Biochemist: This site mixes aromatic side chains that favor burial with loops whose polar groups need hydrogen-bond partners. How does a nanobody satisfy both? The target is an F420-dependent NADP oxidoreductase from Actinomycetes.

Target sequence: MVVDATNPINETYSDLAITGTSGAEAVQQAVGAVPVVKAFNTVFASRYAAPTENGQPLQLLLAGDDADARARVAELATSLGFAPLDAGGLRLARSLEEIAFLNITLNATKGWAWQSAFQLVGPTA

Starting nanobody: QVQLVESGGGSVQAGGSLRLSCAASGSTSSPFLYGWFRQAPGKEREGVAALRAYDLATYYADSVKGRFTVSLDNAKNTVYLQMNSLKPEDTALYYCAATRRMIGVKDFFKNAEYWGQGTQVTVSA

A model of the two together, with the target as the first chain:
């Protein structure tokens, strides 16, 4: 399988590089039958060593069309200390790329230190 | 705002290694990109390596690819350049540089925002 952890943003950082689809969907088209999972793109590198906030694991959003591939990536995310959040089909990779772009943009425009994370606050269980 | 202080330069024989350090201070905002430039005698200053803060993505000039490694220690706000398999043509004044602007590496290599004083690297045959 291929795990797409990239954030495909244009060279001026004004938008995502691809509109109407996603980078992950483009990778899926290029690799054919190989399962693609979008994951790890929504969390800044600074958080991977200790992926917790207020005693709770940071959520790690993931999306892909192959359920077994999503489950394997969720196991990896759990082993790293994240709370995996399975968004379902690869169509949602656009949303994962937009969430990451928003977080990047907020840090750049607000002058933050690249440590912020979006967390879906419940009820979620 | 951002202050950059290089260290670790010196003289080494061809085939040797050096590790340059660049400590960033003076602002609560972390740079968007860090990089290393060099200027050999009689030459224009050139970009050598760059690192993006939010995902630690790296870029290298073709002349150093596979020999040099840029890395970041977020806790210390320190960027490193590990230089291996050094050649006499690597002899130059090496500068640490950074920007807080959301720009691509190509534009960063043309016009970085903050500069260190430079540290001399001399590689003898």
């Amino acid at each position: 399988m291929v795990v797409d952890a990239t954030n495909p943003i244009n060279e001026t950082y004004s938008d995502l590089a691809i509109t109407g689809t996603s980078g992950a969907e483009a990778v899926q088209q290029a690799v054919g039958a190989v399962p693609v999972v979008k994951a790890f793109n929504t969390v800044f590198a600074s958080r991977y060593a200790a992926p917790t906030e207020n005693g709770q694991p940071l959520q790690l959003l993931l999306a892909g069309d192959d359920a077994d591939a999503r489950a394997r990536v969720a196991e990896l995310a759990t082993s790293l200390g994240f709370a995996p959040l399975d968004a379902g089909g690869l169509r949602l990779a656009r949303s994962l790329e937009e969430i990451a772009f928003l977080n990047i943009t907020l840090n750049a425009t607000k002058g933050w230190a690249w440590q912020s994370a979006f967390q879906l606050v419940g009820p979620t269980a | 705002q951002v202050q950059l202080v290089e260290s670790g330069g010196g003289s080494v024989q061809a085939g040797g290694s050096l590790r340059l350090s660049c400590a960033a201070s003076g602002s609560t905002s972390s740079p968007f990109l860090y990089g290393w430039f060099r200027q050999a005698p009689g030459k224009e200053r050139e970009g050598v390596a760059a690192l993006r803060a939010y995902d630690l993505a790296t870029y290298y000039a073709d002349s150093v690819k596979g020999r040099f490694t840029v890395s970041l220690d977020n806790a210390k706000n320190t960027v490193y350049l590990q230089m291996n398999s050094l050649k006499p043509e690597d002899t130059a004044l090496y500068y640490c540089a950074a920007t807080r602007r959301m720009i691509g590496v190509k534009d960063f290599f043309k016009n970085a925002e903050y500069w260190g004083q430079g540290t001399q690297v001399t590689v003898s045959a």

Structural biologist: All the structures and outcomes here are computed predictions, not measurements. Numbering runs sequentially along each chain, without an antibody scheme. Initially, binder Y54 in CDR2 rests against target F44, I104 and W114, and shares a backbone hydrogen bond with target A45. Binder F32, R52 and M102 meet target Y13.

Biochemist: Do the binder replacements P31L, I103V and K106R together strengthen or weaken the complex?

Structural biologist: They are predicted to strengthen it, making this candidate the running best. In CDR1, position 31 keeps its backbone hydrogen bond to target W114. In CDR3, position 103 still grazes target E11 and Y13, while R106 newly brushes E11. Binder S29 gains packing against target A113, and binder Y54 a hydrogen bond to target Y13. No single replacement can take the credit.

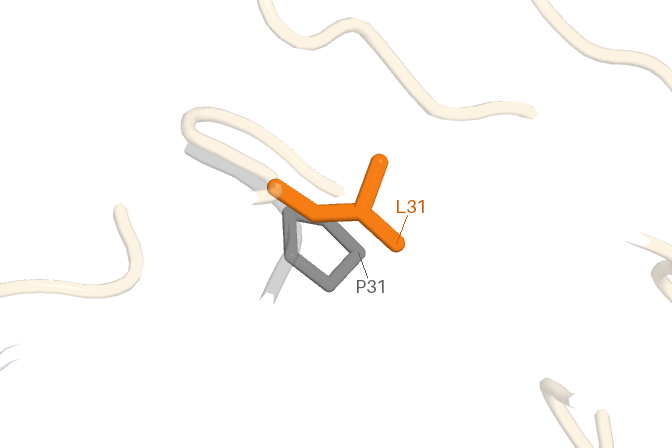
Binder P31L, with no target residue near enough to draw; close-ups show old side chains in gray, new ones in orange and target residues in blue. Only one of the repeated predictions is pictured each time, with dashes for its possible hydrogen bonds; the discussion ignores those that don't recur across predictions.

Biochemist: Is binding preserved with M102K?

Structural biologist: No, predicted binding is reduced. This CDR3 methionine lies against target Y13, T105 and A108. Lysine still packs against Y13 and A108, and hydrogen-bonds to T105 and the Y13 backbone. Those bonds may not repay the cost of stripping water from its charge.

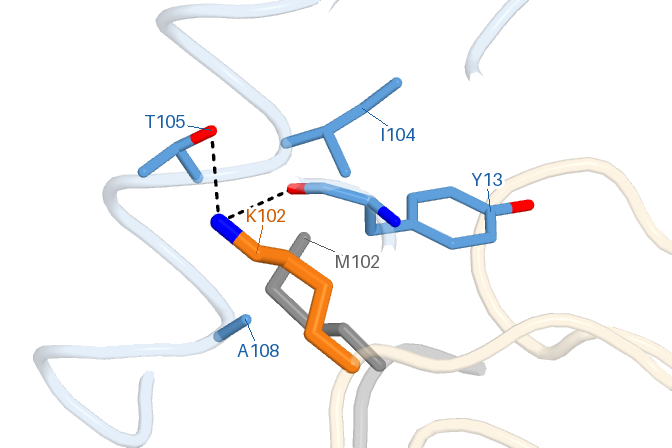
Binder M102K beside target Y13, I104, T105 and A108.

Biochemist: Does A53I strengthen the binder's hold?

Structural biologist: Yes, modelled binding strengthens, and this becomes the running best. Both side chains contact target W114 from CDR2, but isoleucine probably covers more of the indole ring. The backbone of binder R106 also gains a hydrogen bond to target E11.

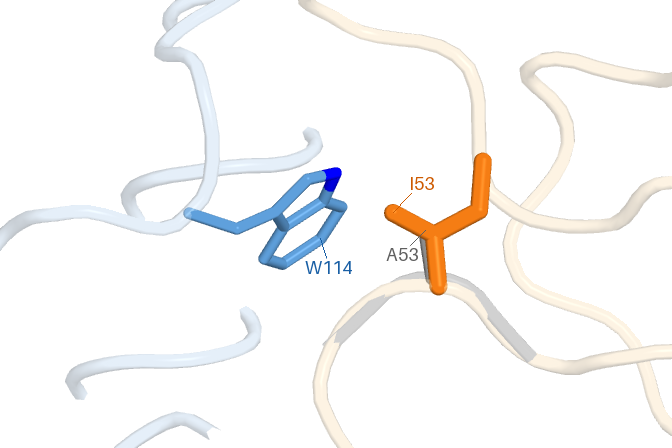
Binder A53I beside target W114.

Biochemist: Would I regret ordering R52W?

Structural biologist: Probably; predicted binding gets worse. Arginine and tryptophan both hydrogen-bond to target Y13 from CDR2. Binder Y54 even adds packing against that tyrosine, and the backbone of binder D107 bonds to target E11, so the contacts don't explain the decline.

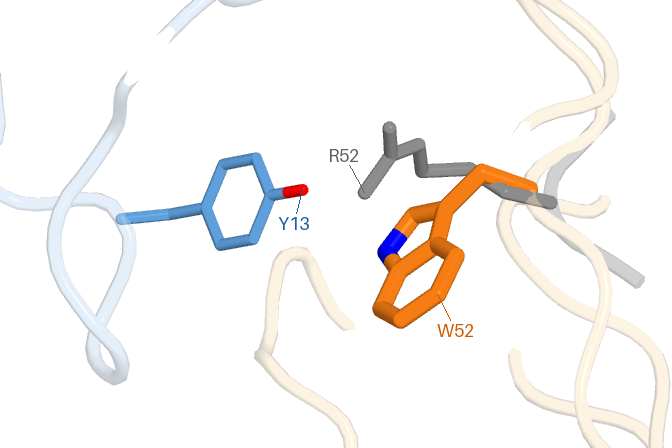
Binder R52W beside target Y13.

Biochemist: Briefly, R52I and binding?

Structural biologist: It impairs predicted binding. The hydrogen bond to target Y13 gives way to a glancing contact, although binder D107 again gains its backbone bond to target E11. Since tryptophan keeps a bond and also falls short, arginine's charge or flexible reach may be what matters.

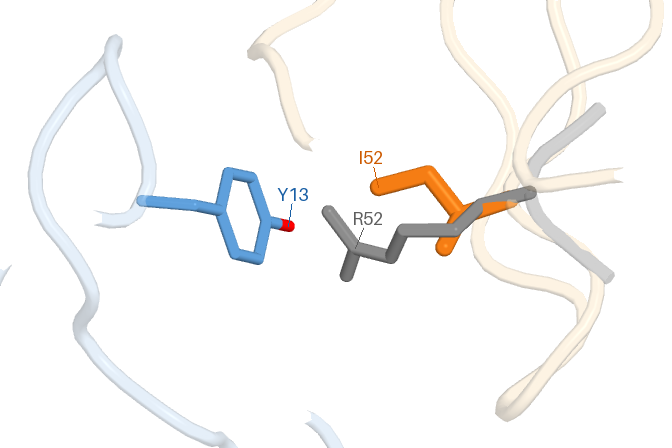
Binder R52I beside target Y13.

Biochemist: How would you categorise Y54K: affinity-enhancing, reducing or neutral?

Structural biologist: Strongly affinity-reducing, by prediction. The tyrosine packs against target F44, I104 and W114 and hydrogen-bonds to Y13 and A45. The lysine candidate cannot be placed reliably, so its contacts are unknown. A charged chain is plausibly a poor substitute for a ring in this hydrophobic patch.

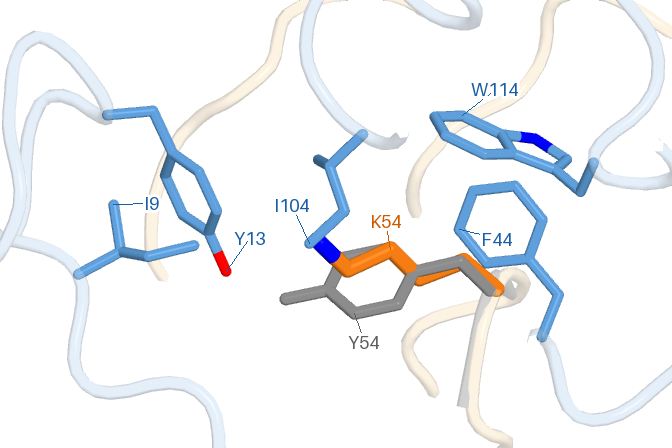
Binder Y54K laid onto the earlier design's pose, with target I9, Y13, F44, I104 and W114.

Biochemist: Does F32Y strengthen or weaken the complex?

Structural biologist: It weakens the modelled complex. This CDR1 phenylalanine contacts target Y13 and W114, whereas tyrosine keeps only W114. Binder M102 shifts from target T105 to I104, and binder G104 and R106 lose their backbone bonds to target E11. The added hydroxyl may disturb the fit as far away as CDR3.

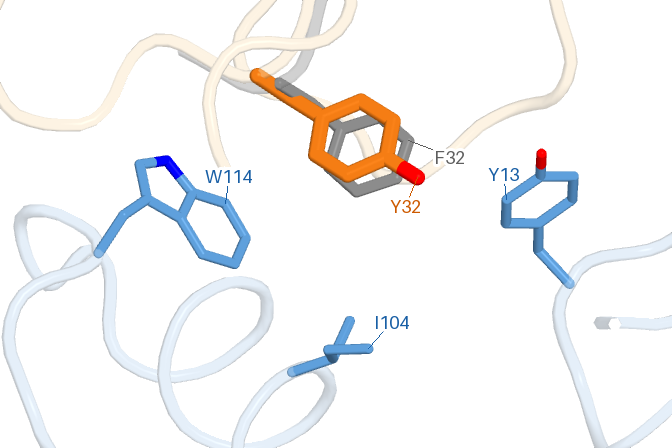
Binder F32Y beside target Y13, I104 and W114.

Biochemist: Is binding preserved with S30A, R52W and Y54I together?

Structural biologist: No, it is predicted to fall sharply. In the running best, binder S30 rests on target G111, binder R52 bonds to target Y13, and binder Y54 occupies the hydrophobic patch. This candidate has no dependable placement. Losing the tyrosine is a plausible cause, but R52W is already unfavorable alone, and the effects can't be separated.

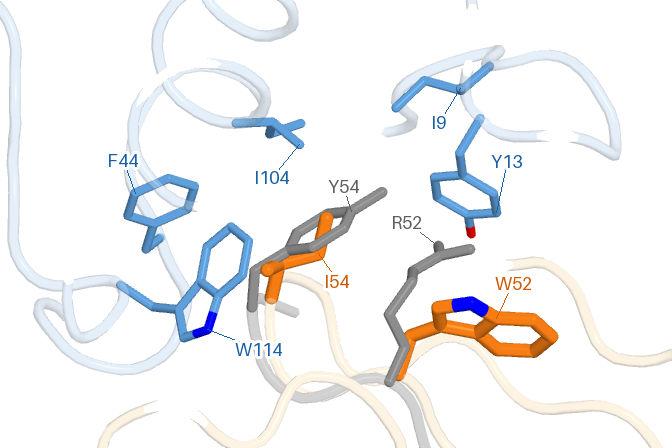
Binder Y54I and R52W with target I9, Y13, F44, I104 and W114.

Biochemist: Do I53A, L56Y and R100K tighten the hold?

Structural biologist: No, computed binding stays roughly level, so the running best stands. Binder positions 53 and 56 still meet target W114 and A45 respectively, and position 100 in CDR3 has no lasting contact either way. Binder S29 gains a hydrogen bond to the target G111 backbone, while binder M102 loses target T105 and binder R106 its bond to target E11. Undoing A53I should cost something, so the other replacements may compensate.

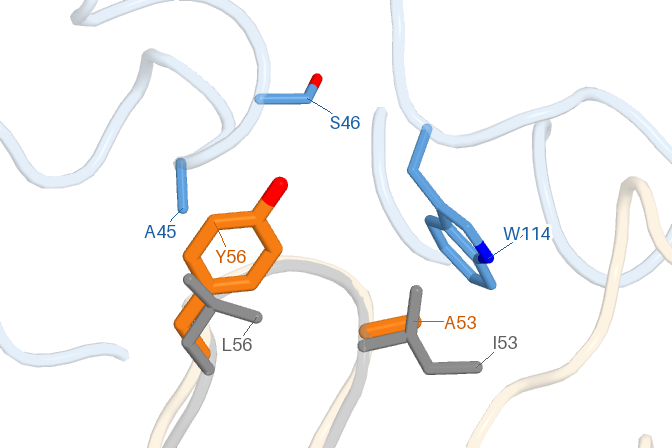
Binder L56Y and I53A with target A45, S46 and W114.

Biochemist: Is D55M an order I'd regret?

Structural biologist: Probably; predicted binding gets far worse. This CDR2 aspartate only skims target A45, while methionine lightly touches target N7, F40, N41, V43 and A45. Such faint contacts don't explain so large a loss. Aspartate might help shape the loop.

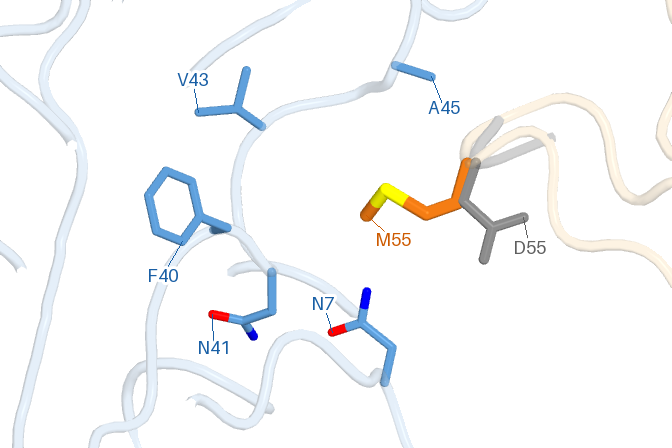
Binder D55M with target N7, F40, N41, V43 and A45.

Biochemist: In brief, what does Y54R do to binding?

Structural biologist: It greatly impairs it in the prediction, and no trustworthy bound arrangement emerges. Arginine can donate hydrogen bonds but, like lysine, seems unable to replace the ring against target F44, I104 and W114.

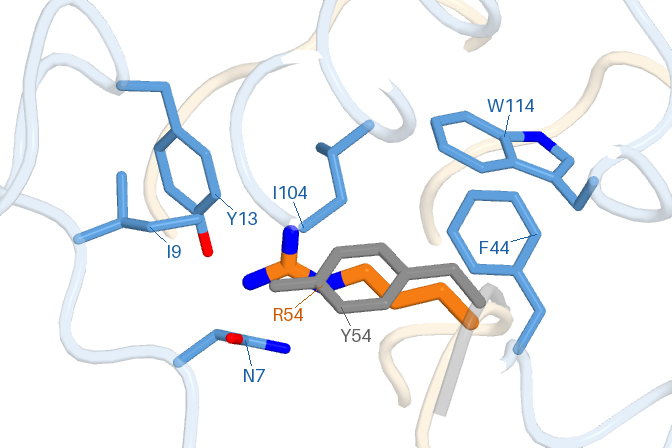
Binder Y54R with target N7, I9, Y13, F44, I104 and W114.

Biochemist: Categorise S30Y, V103N and R106H together: enhancing, reducing or neutral?

Structural biologist: They reduce computed affinity. Binder position 30 still rests on target G111, and position 103 remains marginal, adding a light touch on target T12. Histidine at 106 loses the backbone bond to target E11. That may contribute, but this candidate doesn't isolate it.

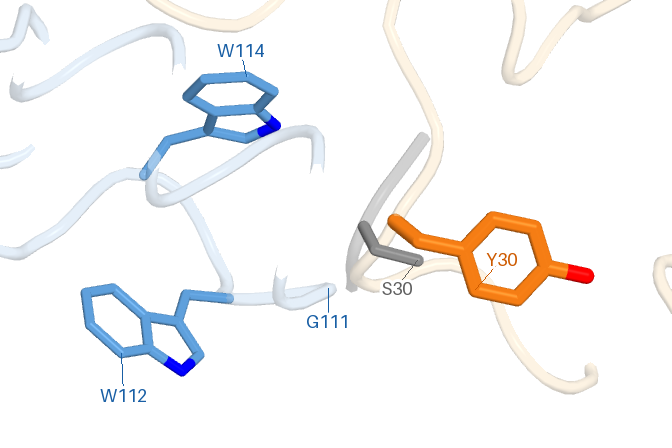
Binder S30Y with target G111, W112 and W114.

Biochemist: Does D107S make the complex stronger or weaker?

Structural biologist: Stronger, by prediction, and it becomes the running best. This CDR3 aspartate hardly reaches target E11, whereas serine hydrogen-bonds to it through both backbone and side chain. A small hydroxyl suits a carboxylate partner, and removing the negative charge probably eases repulsion.

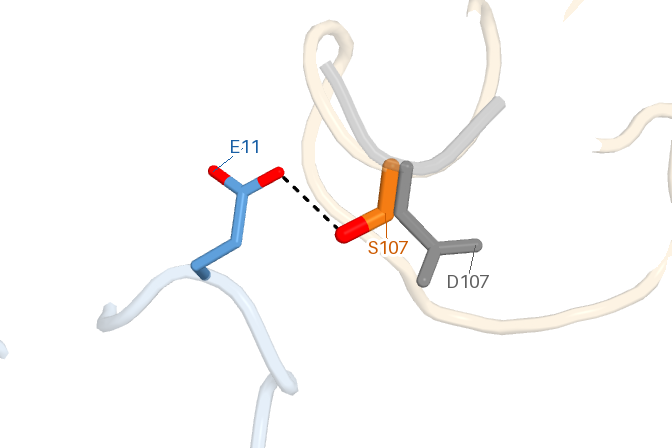
Binder D107S beside target E11.

Biochemist: Does binding survive S29L?

Structural biologist: Yes, predicted binding is essentially preserved, and the running best keeps serine. Either CDR1 residue merely brushes target W112, A113 and W114, so leucine presumably buries little extra surface.

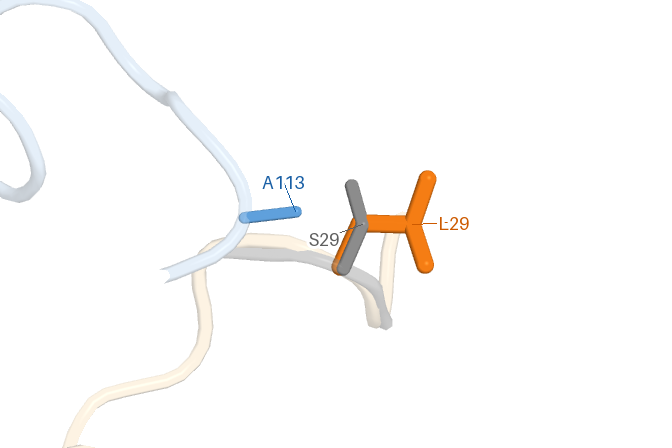
Binder S29L beside target A113.

Biochemist: Does Y34M strengthen the grip?

Structural biologist: No, modelled binding stays about where it is, and the replacement isn't kept. Neither side chain at this CDR1 position makes a persistent target contact, which fits that result.

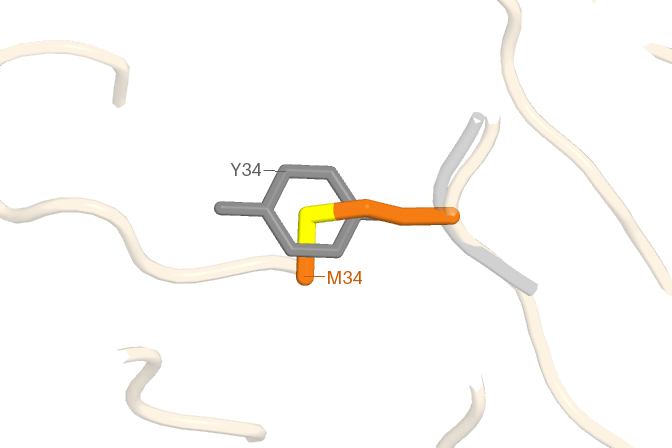
Binder Y34M, with no target residue near enough to draw.

Biochemist: Would I regret ordering S29N, S30R and L56M together?

Structural biologist: Probably; binding is expected to worsen. Binder position 29 still skims target W112, A113 and W114, and position 30 still meets target G111. Methionine at 56 largely loses leucine's packing against target A45, a possible cause, though the CDR1 replacements could also contribute.

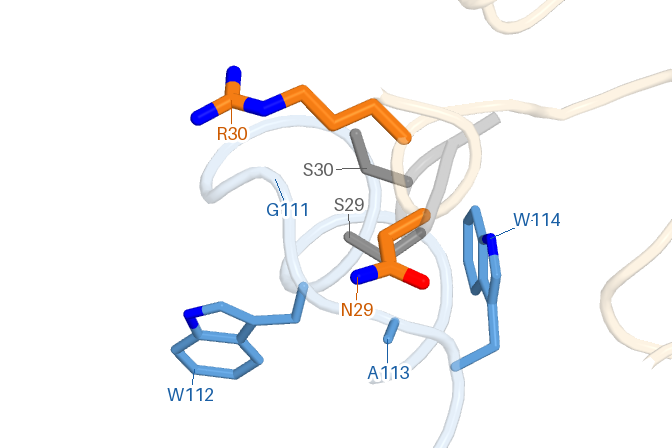
Binder S29N and S30R with target G111, W112, A113 and W114.

Biochemist: Which design comes out best overall?

Structural biologist: The one carrying P31L, A53I, I103V, K106R and D107S. Its predicted binding is far better than the starting nanobody's, with moderate confidence in the interface.

Final sequence: QVQLVESGGGSVQAGGSLRLSCAASGSTSSLFLYGWFRQAPGKEREGVAALRIYDLATYYADSVKGRFTVSLDNAKNTVYLQMNSLKPEDTALYYCAATRRMVGVRSFFKNAEYWGQGTQVTVSA

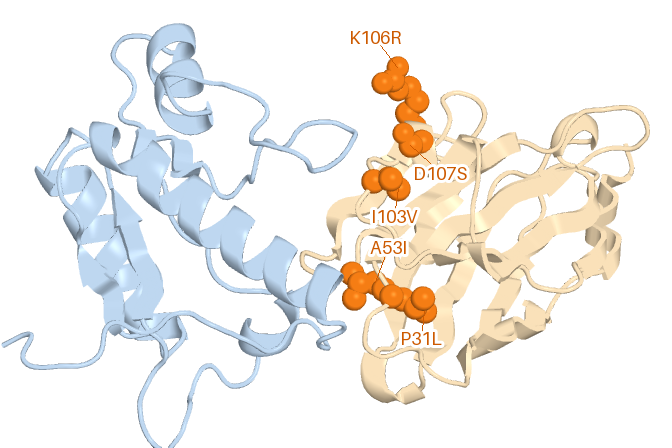
The final complex, with the target pale blue, the binder pale orange and side chains that differ from the start as orange spheres.

Biochemist: So what does this target want from a binder?

Structural biologist: The predictions favor a nonpolar core: binder Y54 against target F44, I104 and W114, binder I53 on target W114, and binder F32 against target Y13 and W114. Binder M102 extends it toward target T105 and A108, and binder L56 covers target A45. They also favor specific polar partners: binder R52 and Y54 for target Y13, the binder L31 backbone for target W114, and a small, neutral hydrogen-bond donor at 107 that joins the CDR3 backbone around target E11.

They argue against positive charge at binder 54 or 102, an added hydroxyl at 32, isoleucine or tryptophan at 52, and methionine in place of D55. Binder positions 29 and 34 appear more tolerant, on limited evidence.